# Mutations in a Helical Minibinder Against the DNA-Binding Protein HU

A phenylalanine on a strand late in the chain was the most distinctive feature of the chosen site on DNA-binding protein HU from Pseudomonadota. HU is a small, basic protein that helps to compact bacterial DNA. Every structure and outcome described here was computed by a prediction model; nothing was measured in an assay.

Target sequence: MNKGNLIDAIAASTGLSKADAGRAIDATTSAIAGELSGGGSVALVGFGTFSVSHRAARMGRNPATGESIHINASNVPKFKAGKALKEACN

The binder was a 90-residue helical minibinder.

Starting binder sequence: SSMDKARKIVVEAVYLMHVLLQLLAERVKDRGEFNEIFAELDEVAREMAEAKSKKELKVLLGRMEDIVTEFLEIWLKAFKAEEDEDEDHD

Backbone model:
Amino acid sequence: MNKGNLIDAIAASTGLSKADAGRAIDATTSAIAGELSGGGSVALVGFGTFSVSHRAARMGRNPATGESIHINASNVPKFKAGKALKEACN
Amino acid sequence: SSMDKARKIVVEAVYLMHVLLQLLAERVKDRGEFNEIFAELDEVAREMAEAKSKKELKVLLGRMEDIVTEFLEIWLKAFKAEEDEDEDHD
Repeated sequence: MNKGNLIDAIAASTGLSKADAGRAIDATTSAIAGELSGGGSVALVGFGTFSVSHRAARMGRNPATGESIHINASNVPKFKAGKALKEACN
Repeated sequence: SSMDKARKIVVEAVYLMHVLLQLLAERVKDRGEFNEIFAELDEVAREMAEAKSKKELKVLLGRMEDIVTEFLEIWLKAFKAEEDEDEDHD
């Protein structure tokens, strides 16, 4: 499946024009990019959740060497599959 | 069958995810690492289509989550680094 096939499927299912279906996809992608860039999340019910969590700077320890290491603050993105996908596997 | 339905649901979710990730990839200039991630998603979809148990599908769904999370880590770093270089002509 590609973007064009997805556009065609959406247009056929909803009655939207291909142009409107394409604009909806592009807007969805822009919204996801903006939310993740800003440290937020996007939950797509029935599919999954894109999120970002902030980890504060901290001291860690290398278990192999015992050496203390400084761990910088970071933004940690993640995807989790939604309930509908998980239930399909039960 | 119940197994055929489960395969179809999760395979289609991976295909949709692949399109979504390609659209996110279009928002960054540094795309060199994404081709291997896309190949891993395609491999997961093929394994899901051939899976013989729902337990196997559950493992593969977890792999999809990890692959997408890896994509997001690379993508978010590139997106933020390029944010000042991206022309917003919307």

The phenylalanine was target F79. In the starting model, binder residues M17, M64, E65 and V68 lay against it, while the side chain of binder T69 hydrogen-bonded to its backbone. Helix 1 of the binder also covered target F47 and reached T29 and A33 on a target helix. Helix 3 ran from target C89 and N90, past K80 and A81, to P77 and S37. Each variant below was compared with the parent sequence, meaning the best design up to that point.

## L20->A

The first variant carried the mutation L20->A in helix 1. It ranked lower than the parent sequence, which was retained. Binder L20 had made only slight contact with target F47, and A20 made no dependable contact at all. The loss of hydrophobic bulk may have contributed, but so small a change at the interface does not fully explain the result.

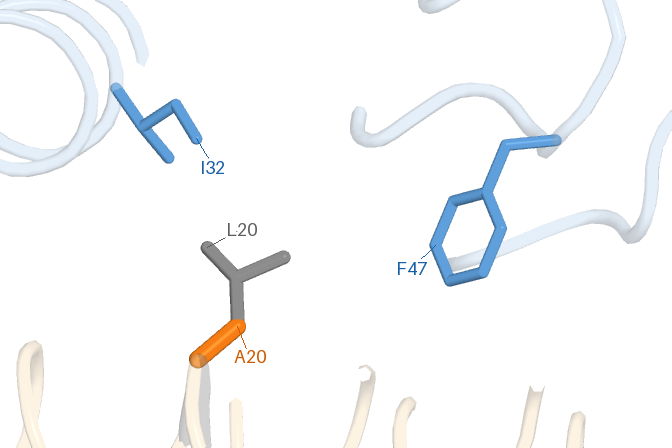
Close-up of L20->A with target residues I32 and F47; the old side chain is gray, the new one orange and the target's residues blue. Only one of the repeated predictions is pictured each time, with dashes for its possible hydrogen bonds; the discussion ignores those that don't recur across predictions.

## R27->M

R27->M was placed further along helix 1, and the variant scored level with the parent sequence, which stayed in place. Binder R27 had rested on target T29 and S30 and hydrogen-bonded to S30. M27 gave up that bond but kept both neighbors and added contact with target A33. A plausible reading is that the new hydrophobic contact offset the lost polar one.

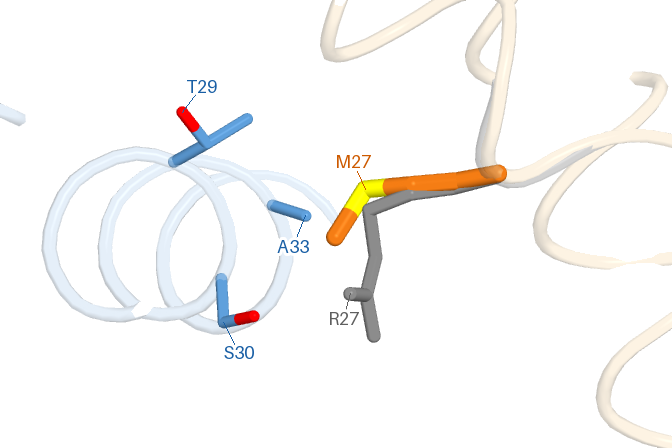
Close-up of R27->M with target residues T29, S30 and A33.

## L24->A and E65->N

This variant combined L24->A in helix 1 with E65->N in helix 3. The calculation disfavored the pair heavily, and neither mutation was kept. In the parent sequence, binder L24 filled a patch formed by target T29, I32 and A33. Binder E65 formed a salt bridge with target K80 and hydrogen-bonded to the backbone of A81. The variant's placement was too uncertain for its new contacts to be read. Asparagine has no charge with which to keep the salt bridge, and alanine is much smaller than leucine, so either change could have done harm; the pair does not show which mattered more.

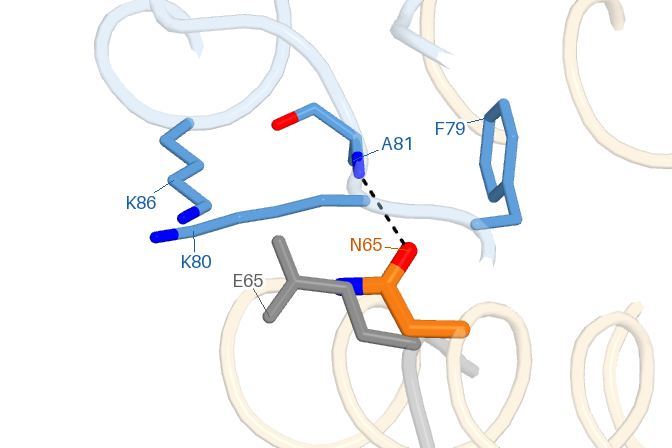
Close-up of E65->N with target residues F79, K80, A81 and K86.

## E73->D

E73->D shortened an acidic side chain in helix 3 without altering its charge. There was no real change in rank, and the parent sequence stood. Both binder E73 and its replacement D73 lay against target P77. Some contacts elsewhere faded, including the hydrogen bond from binder R27 to target S30, without a visible cost. The shared contact with P77 suggests that this position did not depend on the longer side chain.

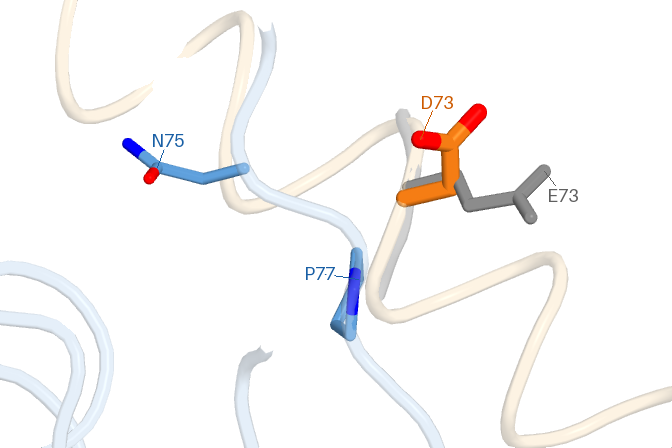
Close-up of E73->D with target residues N75 and P77.

## R27->I and L61->W

Here R27->I in helix 1 was joined by L61->W in helix 3. The variant fell far below the parent sequence and was dropped. Binder R27 had contacted target T29 and S30, while L61 had nestled among target A81, L85 and K86. The model gave no reliable placement for either new residue. Tryptophan is considerably larger than leucine and may have been too bulky for the space at position 61, but the two mutations were never separated.

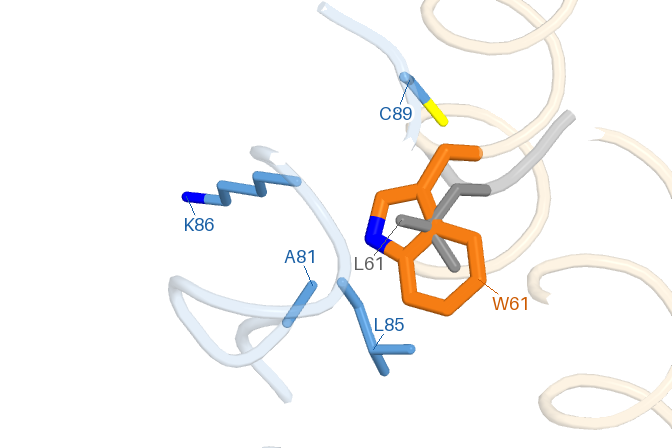
Close-up of L61->W with target residues A81, L85, K86 and C89.

## L72->M and K80->H

The next variant paired L72->M with K80->H, both in helix 3. Its rank was essentially that of the parent sequence, so neither mutation was carried forward. Binder L72 had sat against target F50, P77 and K78; M72 kept these neighbors and also reached L36 and F79. At position 80, lysine had rested on target S37, whereas histidine only grazed S37 and N75. Methionine is hydrophobic like leucine, which probably helped to preserve the contacts around position 72.

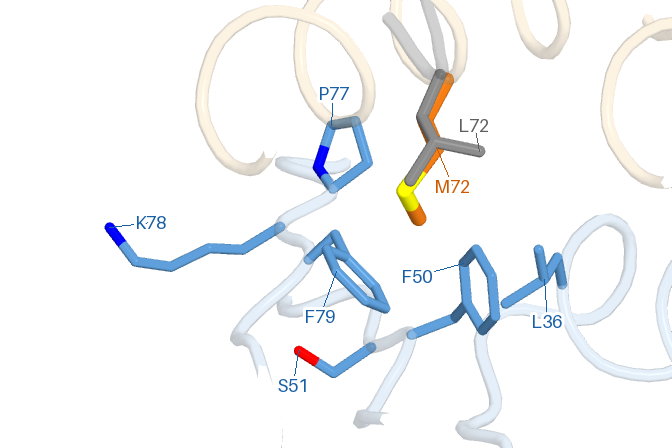
Close-up of L72->M with target residues L36, F50, S51, P77, K78 and F79.

## E73->Q

E73->Q returned to the helix 3 position beside target P77, this time removing the negative charge while keeping a similar length. The modelled interaction was neither clearly stronger nor clearly weaker, and the parent sequence remained. Binder Q73 still lay against P77, as E73 had. Since the listed contact at this position involved no salt bridge, the charge was probably of little importance there.

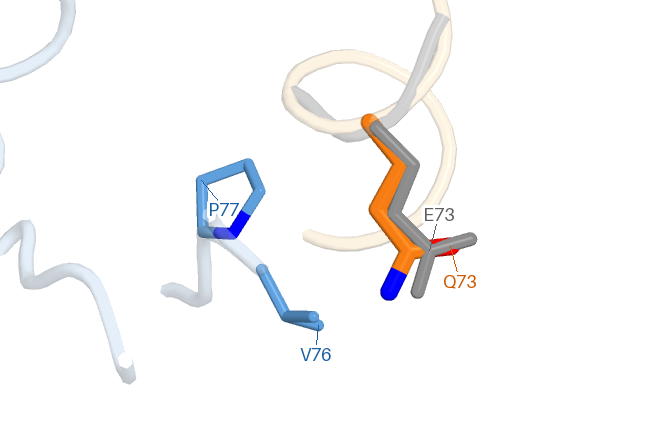
Close-up of E73->Q with target residues V76 and P77.

## V19->P and V68->L

V19->P in helix 1 was combined with V68->L in helix 3. Together they scored below the parent sequence and were not retained. Binder V19 had touched target M1, N2 and L6, but P19 kept only M1. Meanwhile L68 held the contact with target F79 and added F50. Proline is poorly suited to the middle of a helix, which makes it the likelier source of the loss, though V68->L was not tested alone.

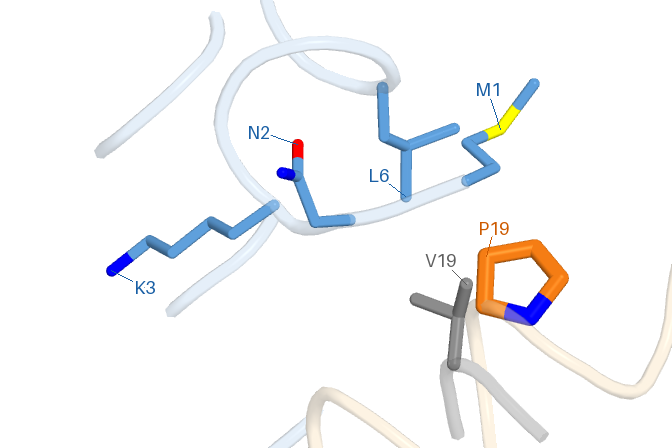
Close-up of V19->P with target residues M1, N2, K3 and L6.

## K80->L

K80->L exchanged a charged side chain near the end of helix 3 for a hydrophobic one. The two sequences ranked about equally, and K80 was kept. Binder K80 and L80 both rested on target S37. Neither the lysine's charge nor its polarity appeared to be essential to this small contact.

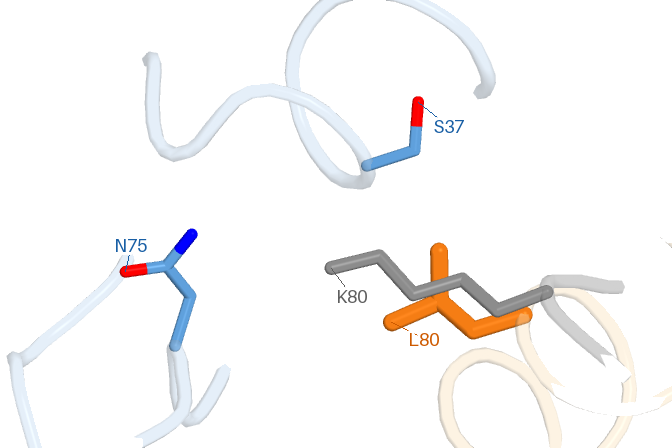
Close-up of K80->L with target residues S37 and N75.

## L72->D

L72->D placed an acidic residue in the middle of the helix 3 contact surface. The modelled interaction became much weaker, and the parent sequence was kept. Binder L72 had been set against target F50, P77 and K78; no dependable contacts could be assigned to D72. Although target K78 is positively charged, the likely problem was the cost of putting a charged side chain where a hydrophobic one had met F50 and P77.

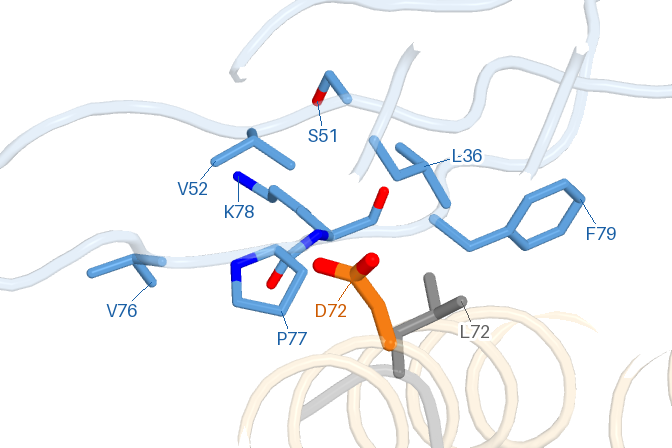
Close-up of L72->D, with the variant laid onto the earlier design's pose, and target residues L36, S51, V52, V76, P77, K78 and F79.

## E83->A

E83->A removed an acidic side chain beyond the main contact stretch of helix 3. The variant matched the parent sequence in rank, and E83 stayed. Binder E83 had only brushed target S37, and A83 made no lasting contact. With so little interaction to lose, an unchanged result is unsurprising.

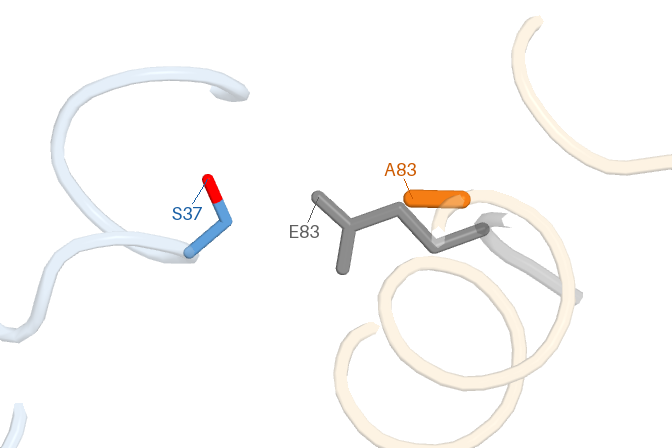
Close-up of E83->A with target residue S37.

## L23->N

L23->N introduced a polar side chain into helix 1. This variant ranked higher than the parent sequence and replaced it, so N23 was carried into the variants that followed. Binder L23 had lain against target K3 and T29. N23 still touched T29 but also formed hydrogen bonds with target K3 and D26. The improvement probably reflects a better match between asparagine and these polar and charged neighbors. Nearby, binder Y15 gained contact with target M1 and L20 gained contact with T29, while V19 lost M1.

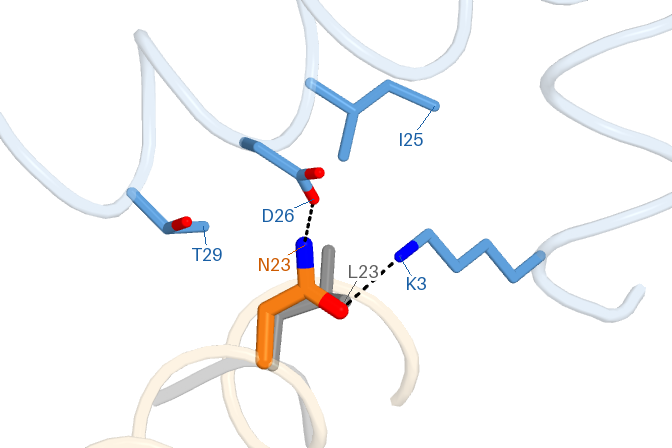
Close-up of L23->N with target residues K3, I25, D26 and T29.

## K58->S

K58->S, in helix 3, was tested on the new parent sequence containing N23. The calculation did not distinguish the two, and K58 was retained. Binder K58 had lightly touched target C89 and N90, and S58 kept only a faint contact with C89. The lysine seems to have contributed little here in the first place.

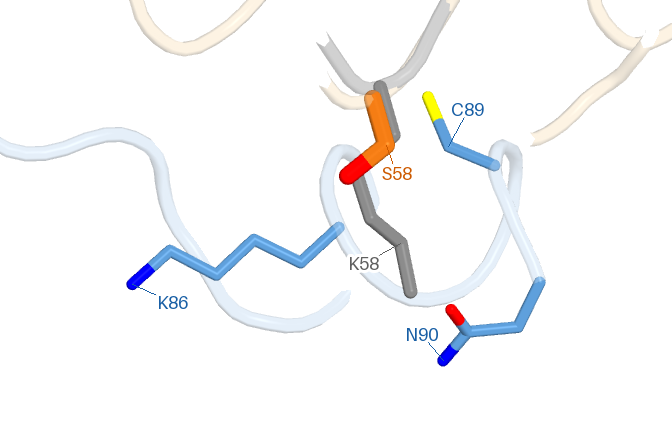
Close-up of K58->S with target residues K86, C89 and N90.

## Y15->W and M17->F

Two helix 1 residues were enlarged or made aromatic in this variant: Y15->W and M17->F. It ranked far lower than the parent sequence, and neither change was kept. The listed contacts do not explain why. Binder W15 still met target M1, as Y15 had, and F17 still met F47, F50 and F79, as M17 had. The only listed loss was elsewhere, between binder W75 and target L36. Poor fit of the new rings is possible, but the model does not demonstrate it.

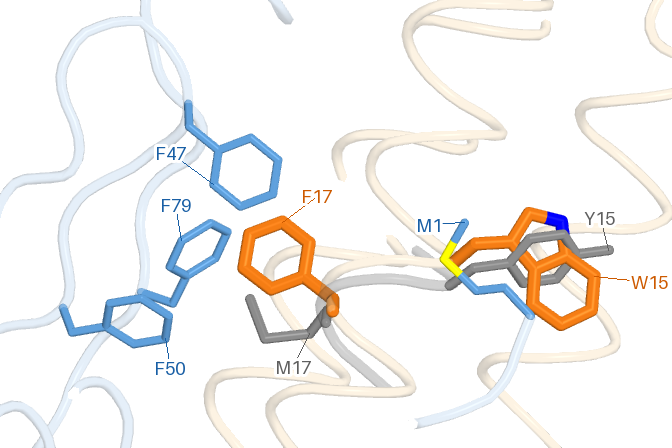
Close-up of Y15->W and M17->F with target residues M1, F47, F50 and F79.

## A13->F and L72->W

A13->F in helix 1 was paired with L72->W in helix 3. This variant too was strongly disfavored, and the parent sequence was unchanged. Binder A13 had touched target F47 and L85; F13 kept both and added F79. W72 retained P77 and K78, gained L36 and V52, and hydrogen-bonded to the backbone of S51, but lost F50. More contacts therefore did not bring a better score. Two much larger side chains may have strained the fit between the helices and the target, although their effects cannot be divided.

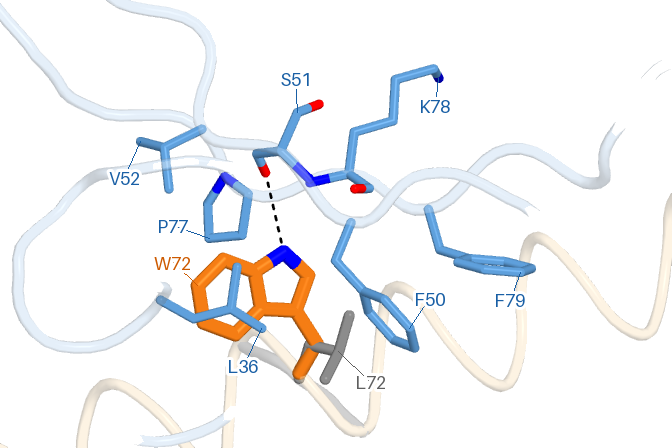
Close-up of L72->W with target residues L36, F50, S51, V52, P77, K78 and F79.

## K5->E and R27->M

K5->E reversed a charge in helix 1, and R27->M returned in the presence of N23. The pair scored above the parent sequence, and both mutations were adopted. Neither K5 nor E5 made a steady contact with the target. Binder R27 had touched and hydrogen-bonded to target S30; M27 instead lay against T29 and A33, and binder L20 regained contact with F47. Both mutations made the binder less positive, which may suit a basic target. R27->M had been neutral in the starting sequence, but K5->E was never tested alone, so the gain cannot be assigned to either one.

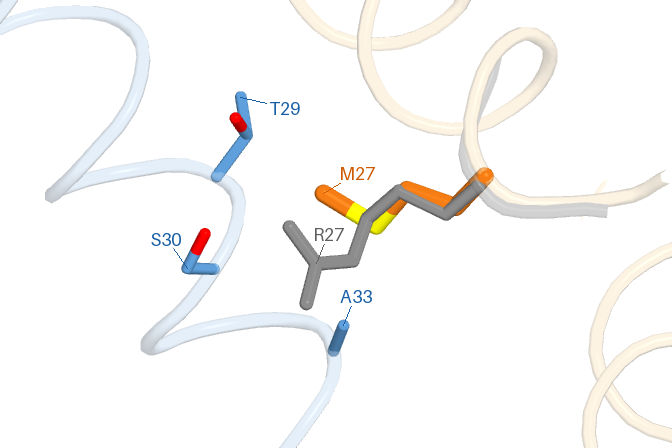
Close-up of R27->M with target residues T29, S30 and A33.

## The Final Sequence

The best design overall was the sequence carrying K5->E, L23->N and R27->M. It ranked far above the starting design, and its predicted interface was confident.

Final binder sequence: SSMDEARKIVVEAVYLMHVLLQNLAEMVKDRGEFNEIFAELDEVAREMAEAKSKKELKVLLGRMEDIVTEFLEIWLKAFKAEEDEDEDHD

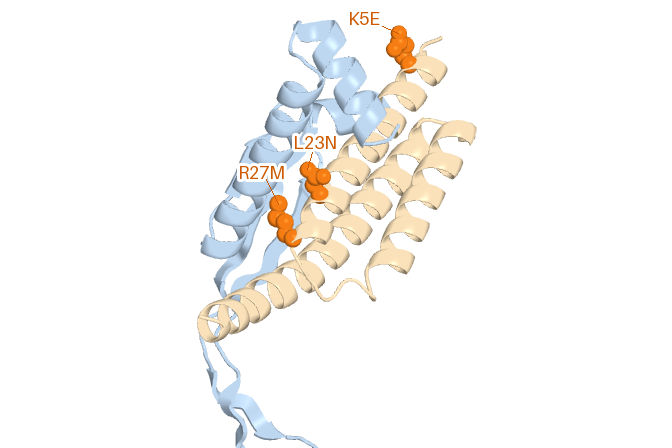
The whole final complex, with the target pale blue, the binder pale orange and the side chains that differ from the start shown as orange spheres.

## What This Target Wants from a Binder

The predictions favor a hydrophobic core of moderate size facing target F47, F50, F79 and P77. In the final model, binder A13, L16, M17, M64, V68 and L72 supplied much of it. Position 72 gave the clearest lesson: leucine served well, methionine was tolerated alongside K80->H, and aspartate was strongly disfavored. Tryptophan there also fared badly, but only together with A13->F. Large aromatic replacements are best treated with caution, since every variant containing one ranked far lower, though each also carried a second mutation.

Along helix 1, the predictions favor a polar side chain at position 23, where asparagine could hydrogen-bond to target K3, D26 and T29. Position 27 accepted either arginine or methionine in the starting sequence, and methionine belonged to the final improvement. Leucine was preferred to alanine at position 20, despite its modest contacts. Proline at position 19 is best avoided, with the reservation that it was tested beside V68->L.

On helix 3, binder E65 paired with target K80 and the backbone of A81, and an acidic residue remains the sensible choice there, although its replacement was tested only with L24->A. L61, beside target A81, L85 and K86, is likewise best left as leucine on present evidence. Positions 58, 73, 80 and 83 were permissive to the changes tried, which makes them better places to adjust other properties than to seek stronger predicted binding.